The starting design was an antibody Fv, a heavy chain (HC) paired with a light chain (LC), modelled against the ferredoxin subunit of a non-heme iron oxygenase. Its third heavy-chain loop, CDR-H3, lay along the target, flanked by neighbouring loops from both chains. Structures and outcomes alike were computed, not measured, with each effect judged by comparing predicted interfaces.

Target: MAIAEHTIQFLCPTSEVTPDCPKRVELADHPPLAIFNLNGEFHVTDDTCTHGEASLCDGEIVGDVVECPFHQGAFDIRTGEAVGAPCVVNLKTYPVVIENGIVGIRLGQ

Starting design: VH: QVQLQQSGPELVKPGASVKMSCKASGYNFLFSMMGWVKQRTGQGLEWIGEIAFLFGLTYYNEKFKDKATLTADKSSNTAYMQLSSLTSEDSAVYFCARWVMVRKKMESYWGQGTTVTVSS VL: DIELTQSPASLSASVGETVTITCRASGNVRNRLAWYQQKQGKSPQLLVYKATYLKDGVPSRFSGSGSGTQYSLKINSLQPEDFGSYYCQHYSRGPIYTFGGGTKLEIK

This is the structural model for those sequences.
């Protein structure tokens, strides 16, 4: 059995991300990430809107959807799917791991 | 320090094409966009379009879609705009501009402008 | 497309006066509206974004207001360095980054 090695990148405590307050995390060698708390479920995406140079952590969240603060463009937070024009390119999402109350992601996916 | 450095002035004949550049420094170019703005002498500002470097996507003002072509070279952190089929109406200053929204604050960064003069 | 109609086209005022420049959008831009100052021969500089937020470093005599389709830039206690042109801009939707026609402010 060949097992691919995945690095877990820890981002922040779960307590720092509330449903009304997504968290932007900067990494040294990676685009910035956005952490969302959807009713206790944590989701991580790229933080930069695919249509404009804008942080999605500054966007309005309605249900499972975040709207870009520059445009009407919108994304499904759980899947990264672009669901509102003018956005047509999906966000990259990252598999989430919760360990000891800390949000992490698997890099390389 | 964010800096946008544009190519020098151009004197061109009607019917020709011109290509100008905007070299970016002081930030991560890969995840950014570059916009372009036209300003005729004594007149207002017109947004031409923008290009997203990571995805290669371009967005044009309908008025300029048959006039301007936006490209980019990621390896040199340089955006380009080509204007085709030049007329006297294309004589203007052309700015490259970058708009950013991060941490609830907006920033705009502008090049110094490239003057294009179309003369017969 | 959402157009911006800016008024007045030109304005003369004395140092110390308060002036207001207006910007009417042909559709709701949901406070995705910015104001710029441009000095002769220079690039535009951002003053206000999201209709009411003052960019860091901009003097507090500048303020933005409005919502929906009606927006204003107010300059209290006009100073000599406020001479120049002012533009509103929406960044809502198509075409995004649409500018108003501008207001030339001359100091008496």
């Amino acid at each position: 059995m060949a097992i691919a090695e995945h690095t877990i990148q820890f981002l922040c405590p779960t307590s720092e991300v509330t449903p009304d307050c997504p968290k932007r995390v900067e990494l040294a060698d990676h685009p910035p990430l956005a952490i969302f708390n959807l009713n206790g479920e944590f989701h991580v995406t790229d933080d930069t809107c695919t249509h404009g140079e804008a942080s999605l952590c500054d966007g309005e969240i309605v249900g499972d959807v975040v709207e870009c603060p520059f445009h009407q463009g919108a994304f499904d937070i759980r899947t990264g799917e672009a669901v509102g024009a003018p956005c047509v390119v999906n966000l990259k999402t990252y598999p989430v791991v919760i360990e000891n109350g800390i949000v992490g992601i698997r890099l390389g996916q | 320090q964010v800096q946008l450095q544009q190519s020098g002035p151009e004197l061109v004949k009607p019917g020709a094409s011109v290509k100008m550049s905007c070299k970016a420094s002081g930030y991560n170019f890969l995840f950014s966009m570059m916009g372009w703005v036209k300003q005729r002498t004594g007149q207002g500002l017109e947004w031409i379009g923008e290009i997203a470097f990571l995805f290669g996507l371009t967005y044009y003002n309908e008025k300029f879609k048959d006039k301007a072509t936006l490209t980019a070279d990621k390896s040199s952190n340089t955006a380009y705009m080509q204007l085709s089929s030049l007329t006297s109406e294309d004589s203007a200053v052309y700015f490259c501009a970058r708009w950013v929204m991060v941490r609830k604050k907006m920033e705009s960064y502008w090049g110094q402008g490239t003057t294009v003069t179309v003369s017969s | 497309d959402i157009e911006l109609t800016q008024s007045p086209a030109s304005l003369s005022a004395s140092v110390g006066e308060t002036v207001t420049i207006t910007c009417r959008a042909s559709g709701n831009v949901r406070n995705r509206l910015a104001w710029y100052q441009q000095k002769q021969g220079k690039s535009p500089q951002l003053l206000v974004y999201k209709a009411t937020y003052l960019k860091d470093g901009v003097p507090s005599r500048f303020s933005g207001s409005g919502s929906g389709t009606q927006y204003s830039l107010k300059i209290n206690s006009l100073q000599p360095e406020d001479f120049g042109s002012y533009y509103c801009q929406h960044y809502s939707r198509g075409p995004i980054y649409t500018f108003g026609g501008g207001t030339k402010l001359e100091i008496k």

Numbering runs sequentially along each chain, and residues without an HC or LC label belong to the target. In CDR-H3, HC Met101 formed backbone hydrogen bonds with Glu53 and Ser55 and packed against Ala54, Pro69 and Phe70. CDR-H1 reached Pro31, CDR-H2 covered Thr50 and Val89, and CDR-L1 arginines paired with Glu60 and Glu67. Each trial was built on, and compared with, the best design so far, called the working design.

The first trial, HC S32A+M106K, gave a seemingly far weaker binder when modelled with the target. HC Ser32 had grazed Glu53, and HC Met106 had rested against Phe70. The variant found no reliable placement, perhaps because a charged lysine suited that hydrophobic contact poorly.

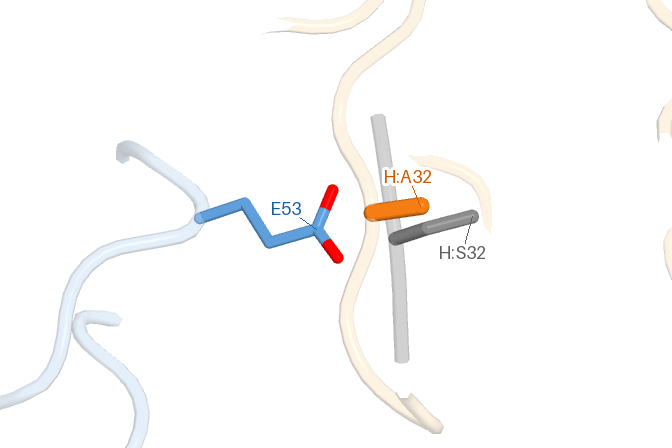
HC S32A near Glu53, overlaid on the earlier pose, with the old side chain gray, the new one orange and target residues blue. The close-ups each come from a single predicted structure, whose polar contacts are dashed; the text counts only contacts that most of the models share.

For HC F31Y+R103D, the prediction was little change in binding. HC Tyr31 met Pro31 as phenylalanine had. HC Asp103 kept the backbone hydrogen bond to Asp58 but gave up arginine's salt bridge to Glu26. It also removed a positive charge near Arg24, which may have offset the loss.

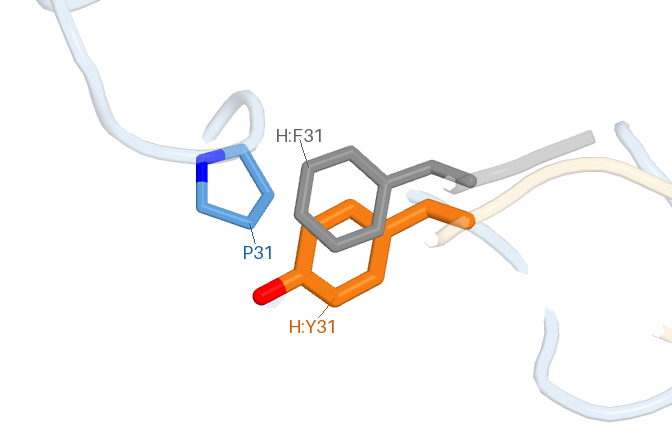
HC F31Y beside Pro31.

With HC F31V+V100I present, the binder's hold was predicted to loosen. HC Phe31 had lain against Pro31 and HC Val100 against Glu53, but the new contacts were uncertain because the model could not settle the complex. Valine may have been too short to replace the ring.

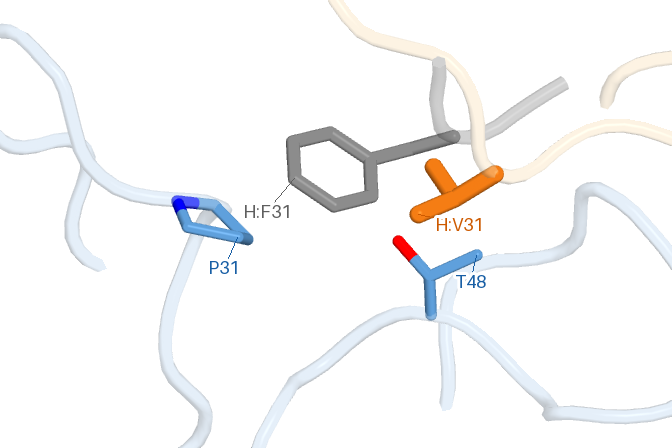
HC F31V with Pro31 and Thr48.

Once HC M101V+K104W was introduced, the design became a much weaker predicted binder, with no dependable pose. Valine branches close to the backbone and plausibly lacked methionine's reach toward Pro69 and Phe70. Tryptophan also added bulk where HC Lys104 had met Asp58, so either substitution could have been responsible.

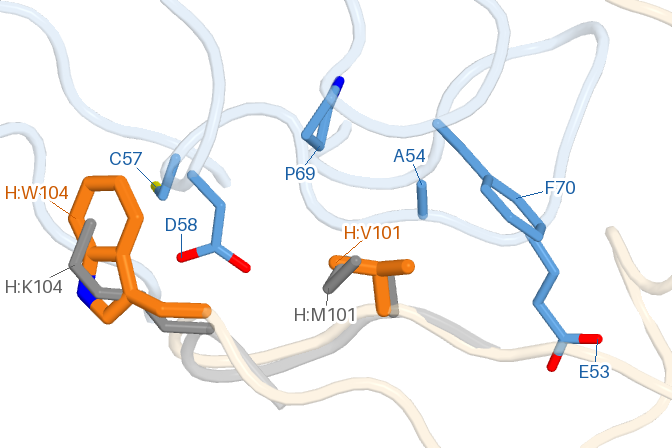
HC M101V+K104W with Glu53, Ala54, Asp58, Pro69 and Phe70.

For predicted binding, HC M101P+K104R was very harmful, and the placement was again uncertain. Arginine preserved the charge of HC Lys104 beside Asp58. Proline was the likelier cause, since it lacks the amide hydrogen that backbone pairing with the target would use.

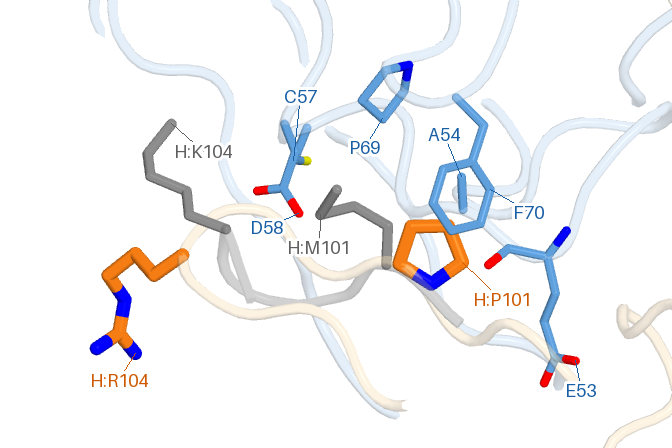
HC M101P+K104R overlaid on the earlier pose, near Glu53, Ala54, Asp58, Pro69 and Phe70.

HC V100N + LC Y91L was computed to bind far more loosely than the working design. The pair made the side chain against Glu53 polar and shortened the one against Phe70. Without a credible model of the complex, their effects could not be separated.

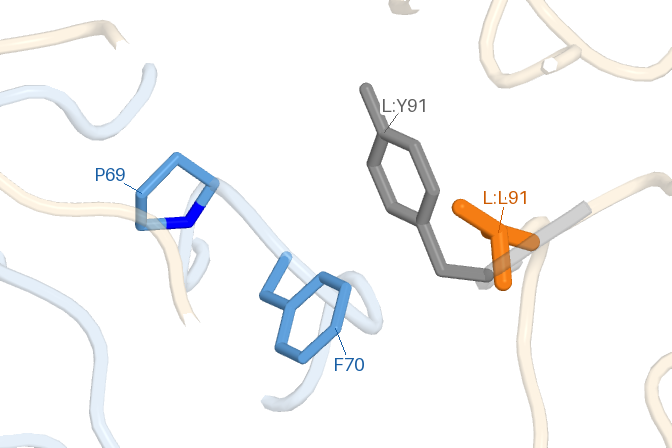
LC Y91L beside Pro69 and Phe70.

The HC V100N+M101D variant also appeared far weaker in modelling and had no settled position. Aspartate presumably fared badly in methionine's place, between hydrophobic Pro69 and Phe70 and acidic Glu53, although the accompanying asparagine remained suspect too.

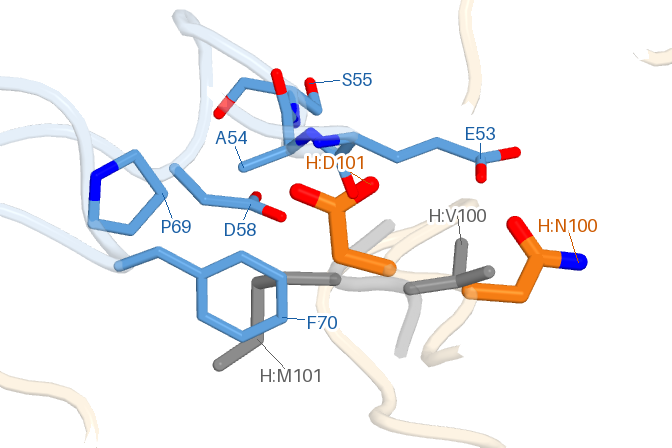
HC V100N+M101D overlaid on the earlier pose, near Glu53, Ser55, Asp58, Pro69 and Phe70.

For HC L54R+M101F, the forecast was much better binding. HC Leu54 had made no lasting contact, whereas arginine formed a salt bridge with Asp46. HC Phe101 retained methionine's backbone bonds and packing while extending to Asp58. A complementary charge and a broader hydrophobic surface could both have helped, and this variant became the working design.

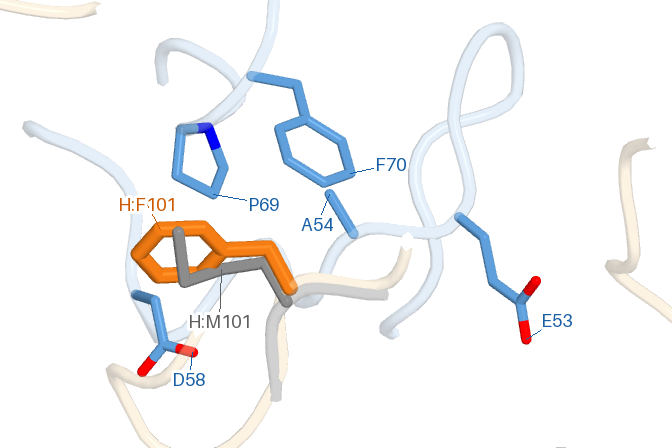
HC M101F among Glu53, Ala54, Asp58, Pro69 and Phe70.

With HC F101Y + LC Y97H in place, the predicted hold stayed about level. HC Tyr101 reproduced the contacts of phenylalanine, suggesting that the ring mattered more than the hydroxyl. LC His97 only brushed His71, which tyrosine had packed against and hydrogen-bonded.

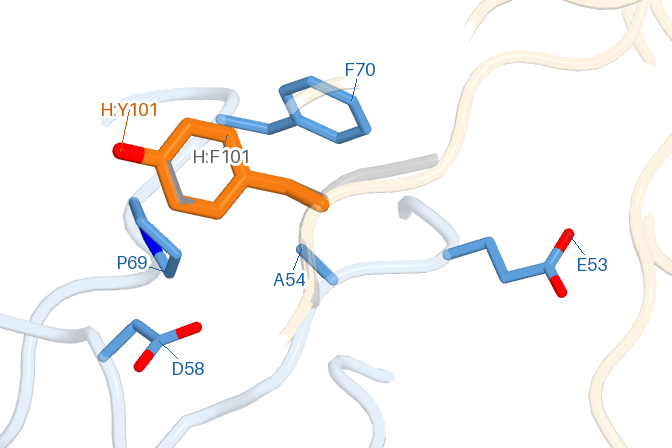
HC F101Y among Glu53, Ala54, Asp58, Pro69 and Phe70.

After HC F55W + LC G94Y, the modelled binder was neither appreciably tighter nor weaker. HC Trp55 covered Thr50 and Val89 just as phenylalanine had. LC Gly94 had skimmed His51, His71 and Pro86, and its replacement found no stable partner, so the added bulk apparently bought little.

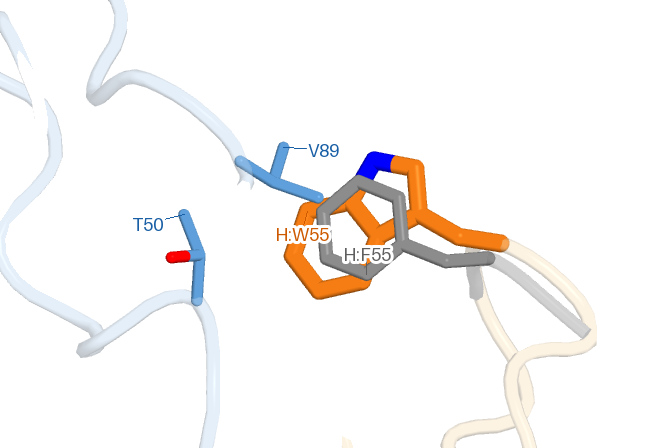
HC F55W beside Thr50 and Val89.

HC R103G + LC S92Y proved very damaging to predicted binding. HC Gly103 kept the backbone bond to Asp58 but lost the Glu26 salt bridge, while LC Tyr92 exchanged serine's hydrogen bond to Gln72 for packing. LC Arg30 also lost its bonds to Glu60 and Gln72. Since aspartate had been tolerated at HC 103, glycine's flexibility or tyrosine's bulk was a likelier cause than the missing Glu26 bridge.

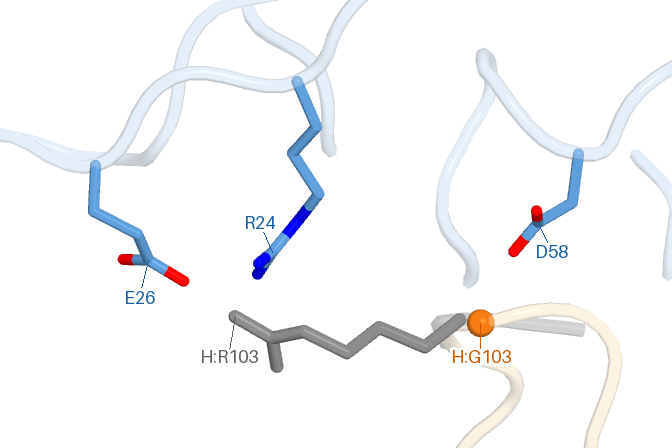
HC R103G with Arg24, Glu26 and Asp58.

HC F55Y + LC R93E was expected to bind more tightly than the working design, and replaced it. HC Tyr55 kept the packing on Thr50 and Val89 and added a hydrogen bond to Asp46, presumably through its hydroxyl. LC 93 made only glancing contact before and after. Elsewhere, HC Ser32 and HC Met33 gained hydrogen bonds to Glu53, although LC Arg30 lost its bridge to Glu60.

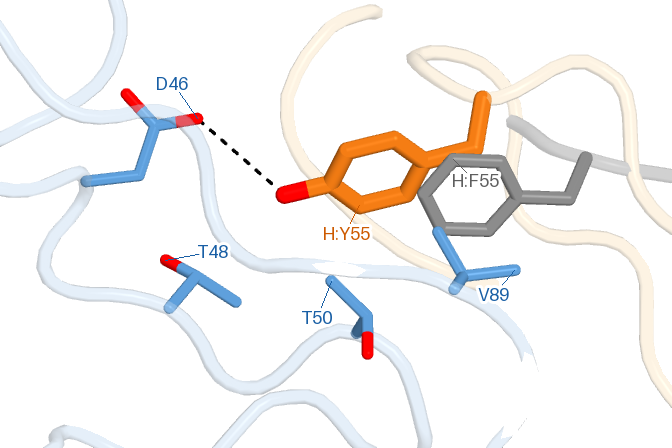
HC F55Y with Asp46, Thr48, Thr50 and Val89.

Modelled on the target, HC S32T+Y55L seemed a far weaker binder. HC Thr32 packed against Glu53 instead of hydrogen-bonding to it, and HC Leu55 kept Thr50 but lost Asp46 and Val89. The whole pose shifted, suggesting that one or both original residues had helped position the antibody.

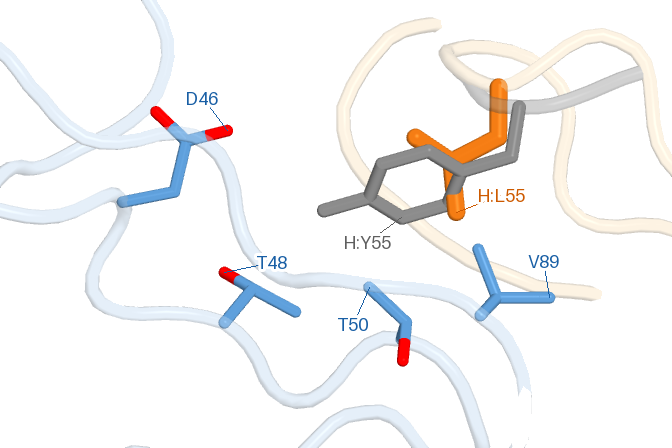
HC Y55L with Asp46, Thr48, Thr50 and Val89.

For HC R103D + LC E93K, the likely result was no change in predicted binding. HC Asp103 again kept its backbone bond to Asp58 without the Glu26 bridge, and LC Lys93 merely grazed His71 and Gln72. Salt bridges from HC Lys104 to Asp58 and LC Arg30 to Glu60 appeared and may have compensated.

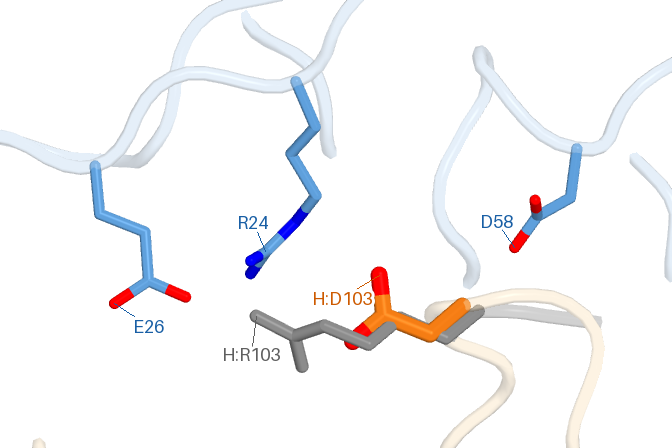
HC R103D with Arg24, Glu26 and Asp58.

With HC Y55F+L57Q, the hold was predicted to slacken. HC Phe55 lost the Asp46 bond and no longer made sustained contact, while polar HC Gln57 scarcely reached Val89, where leucine had packed. Phenylalanine had covered this patch when HC Leu57 was present, so the neighbours may have supported each other.

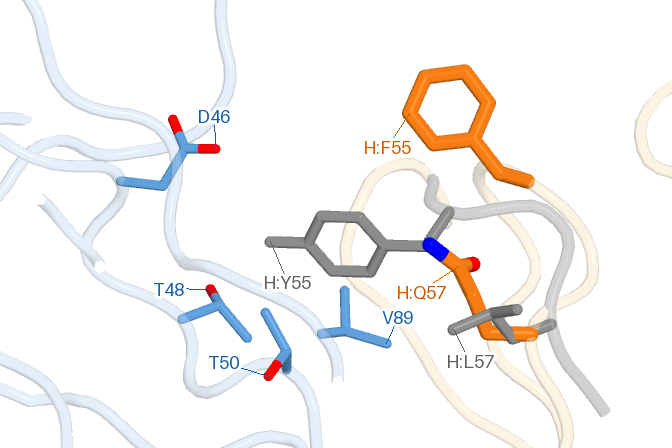
HC Y55F+L57Q with Asp46, Thr48, Thr50 and Val89.

Introducing HC Y55I + LC Y97D yielded a weaker binder in the model. HC Ile55 retained Val89 but lost Thr50 and Asp46, and LC Asp97 gave up a slight contact with Phe70. An aliphatic side chain again seemed unable to span tyrosine's site.

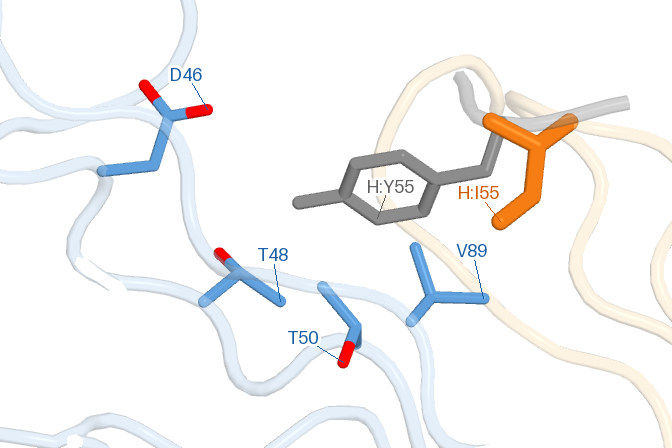
HC Y55I with Asp46, Thr48, Thr50 and Val89.

For predicted binding, HC L57F+M106F was of little consequence. HC Phe57 added His51 to leucine's contact with Val89, and HC Phe106 met Phe70 as methionine had. Both sites evidently accepted larger hydrophobic groups, but the extra packing brought no clear gain.

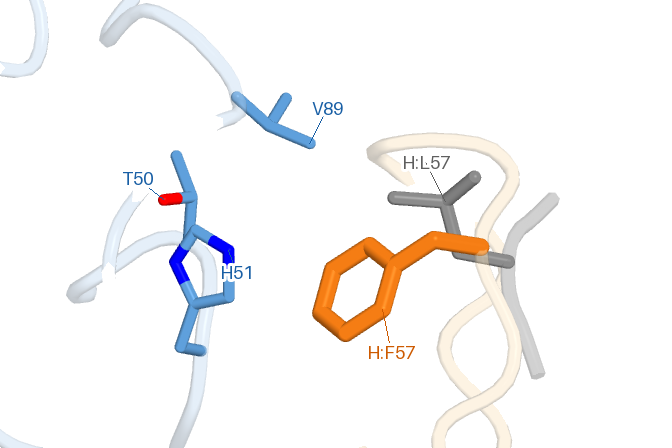
HC L57F with Thr50, His51 and Val89.

HC F31W + LC Y91R was computed to bind more tightly than the working design, and was kept. HC Trp31 offered a broader ring to Asp29, His30 and Pro31, the same residues phenylalanine had come to touch. LC Arg91 preserved the packing against Phe70 and added a hydrogen bond to the His51 backbone, a combination suited to its long stem and polar tip. LC Ser92 gained backbone pairing with Gln72, while LC Arg32 lost bonds to the Pro69 and Phe70 backbone. Neither substitution could be credited alone.

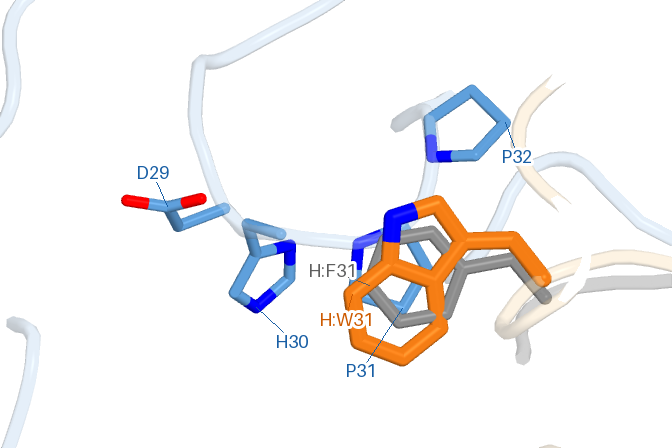
HC F31W with Asp29, His30, Pro31 and Pro32.

The best design overall carried HC F31W+L54R+F55Y+M101F and LC Y91R+R93E. It had a confidently modelled interface and was predicted to bind far better than the starting design.

Final design: VH: QVQLQQSGPELVKPGASVKMSCKASGYNFLWSMMGWVKQRTGQGLEWIGEIAFRYGLTYYNEKFKDKATLTADKSSNTAYMQLSSLTSEDSAVYFCARWVFVRKKMESYWGQGTTVTVSS VL: DIELTQSPASLSASVGETVTITCRASGNVRNRLAWYQQKQGKSPQLLVYKATYLKDGVPSRFSGSGSGTQYSLKINSLQPEDFGSYYCQHRSEGPIYTFGGGTKLEIK

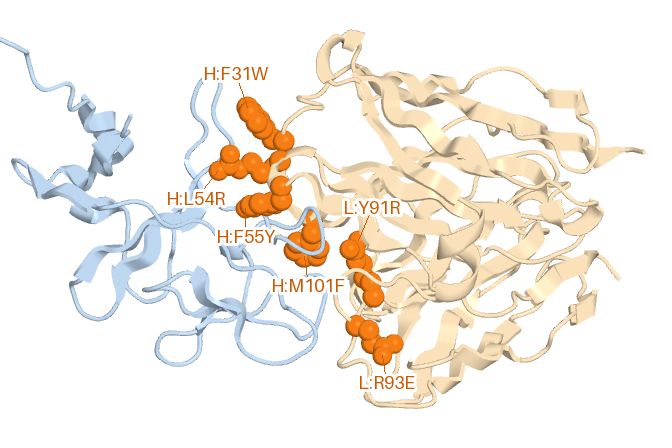
The final complex, with the target pale blue, the binder pale orange and the substituted side chains as orange spheres.

Against this target, the predictions favored a CDR-H3 that paired its backbone with Glu53 and Ser55 and set an aromatic ring at HC 101 against Pro69 and Phe70. Hydrophobic residues at HC 106 and HC 57 suited Phe70 and Val89, and a large aromatic at HC 31 suited Pro31. Around this packing, they favored polar partners for the acidic residues: HC Arg54 and HC Tyr55 for Asp46, HC Ser32 and HC Arg98 for Glu53, and LC Arg30 and LC Arg32 for Glu67. LC Arg91 supplied both packing and a hydrogen bond, whereas charge at HC 103 and LC 93 appeared flexible.

The predictions disfavored variants with valine, proline or aspartate at HC 101, aliphatic residues at HC 55, valine at HC 31, lysine at HC 106, or replacements for HC Val100, HC Ser32 or LC Ser92. Because every substitution was tried with a partner, these preferences remained inferences about each position.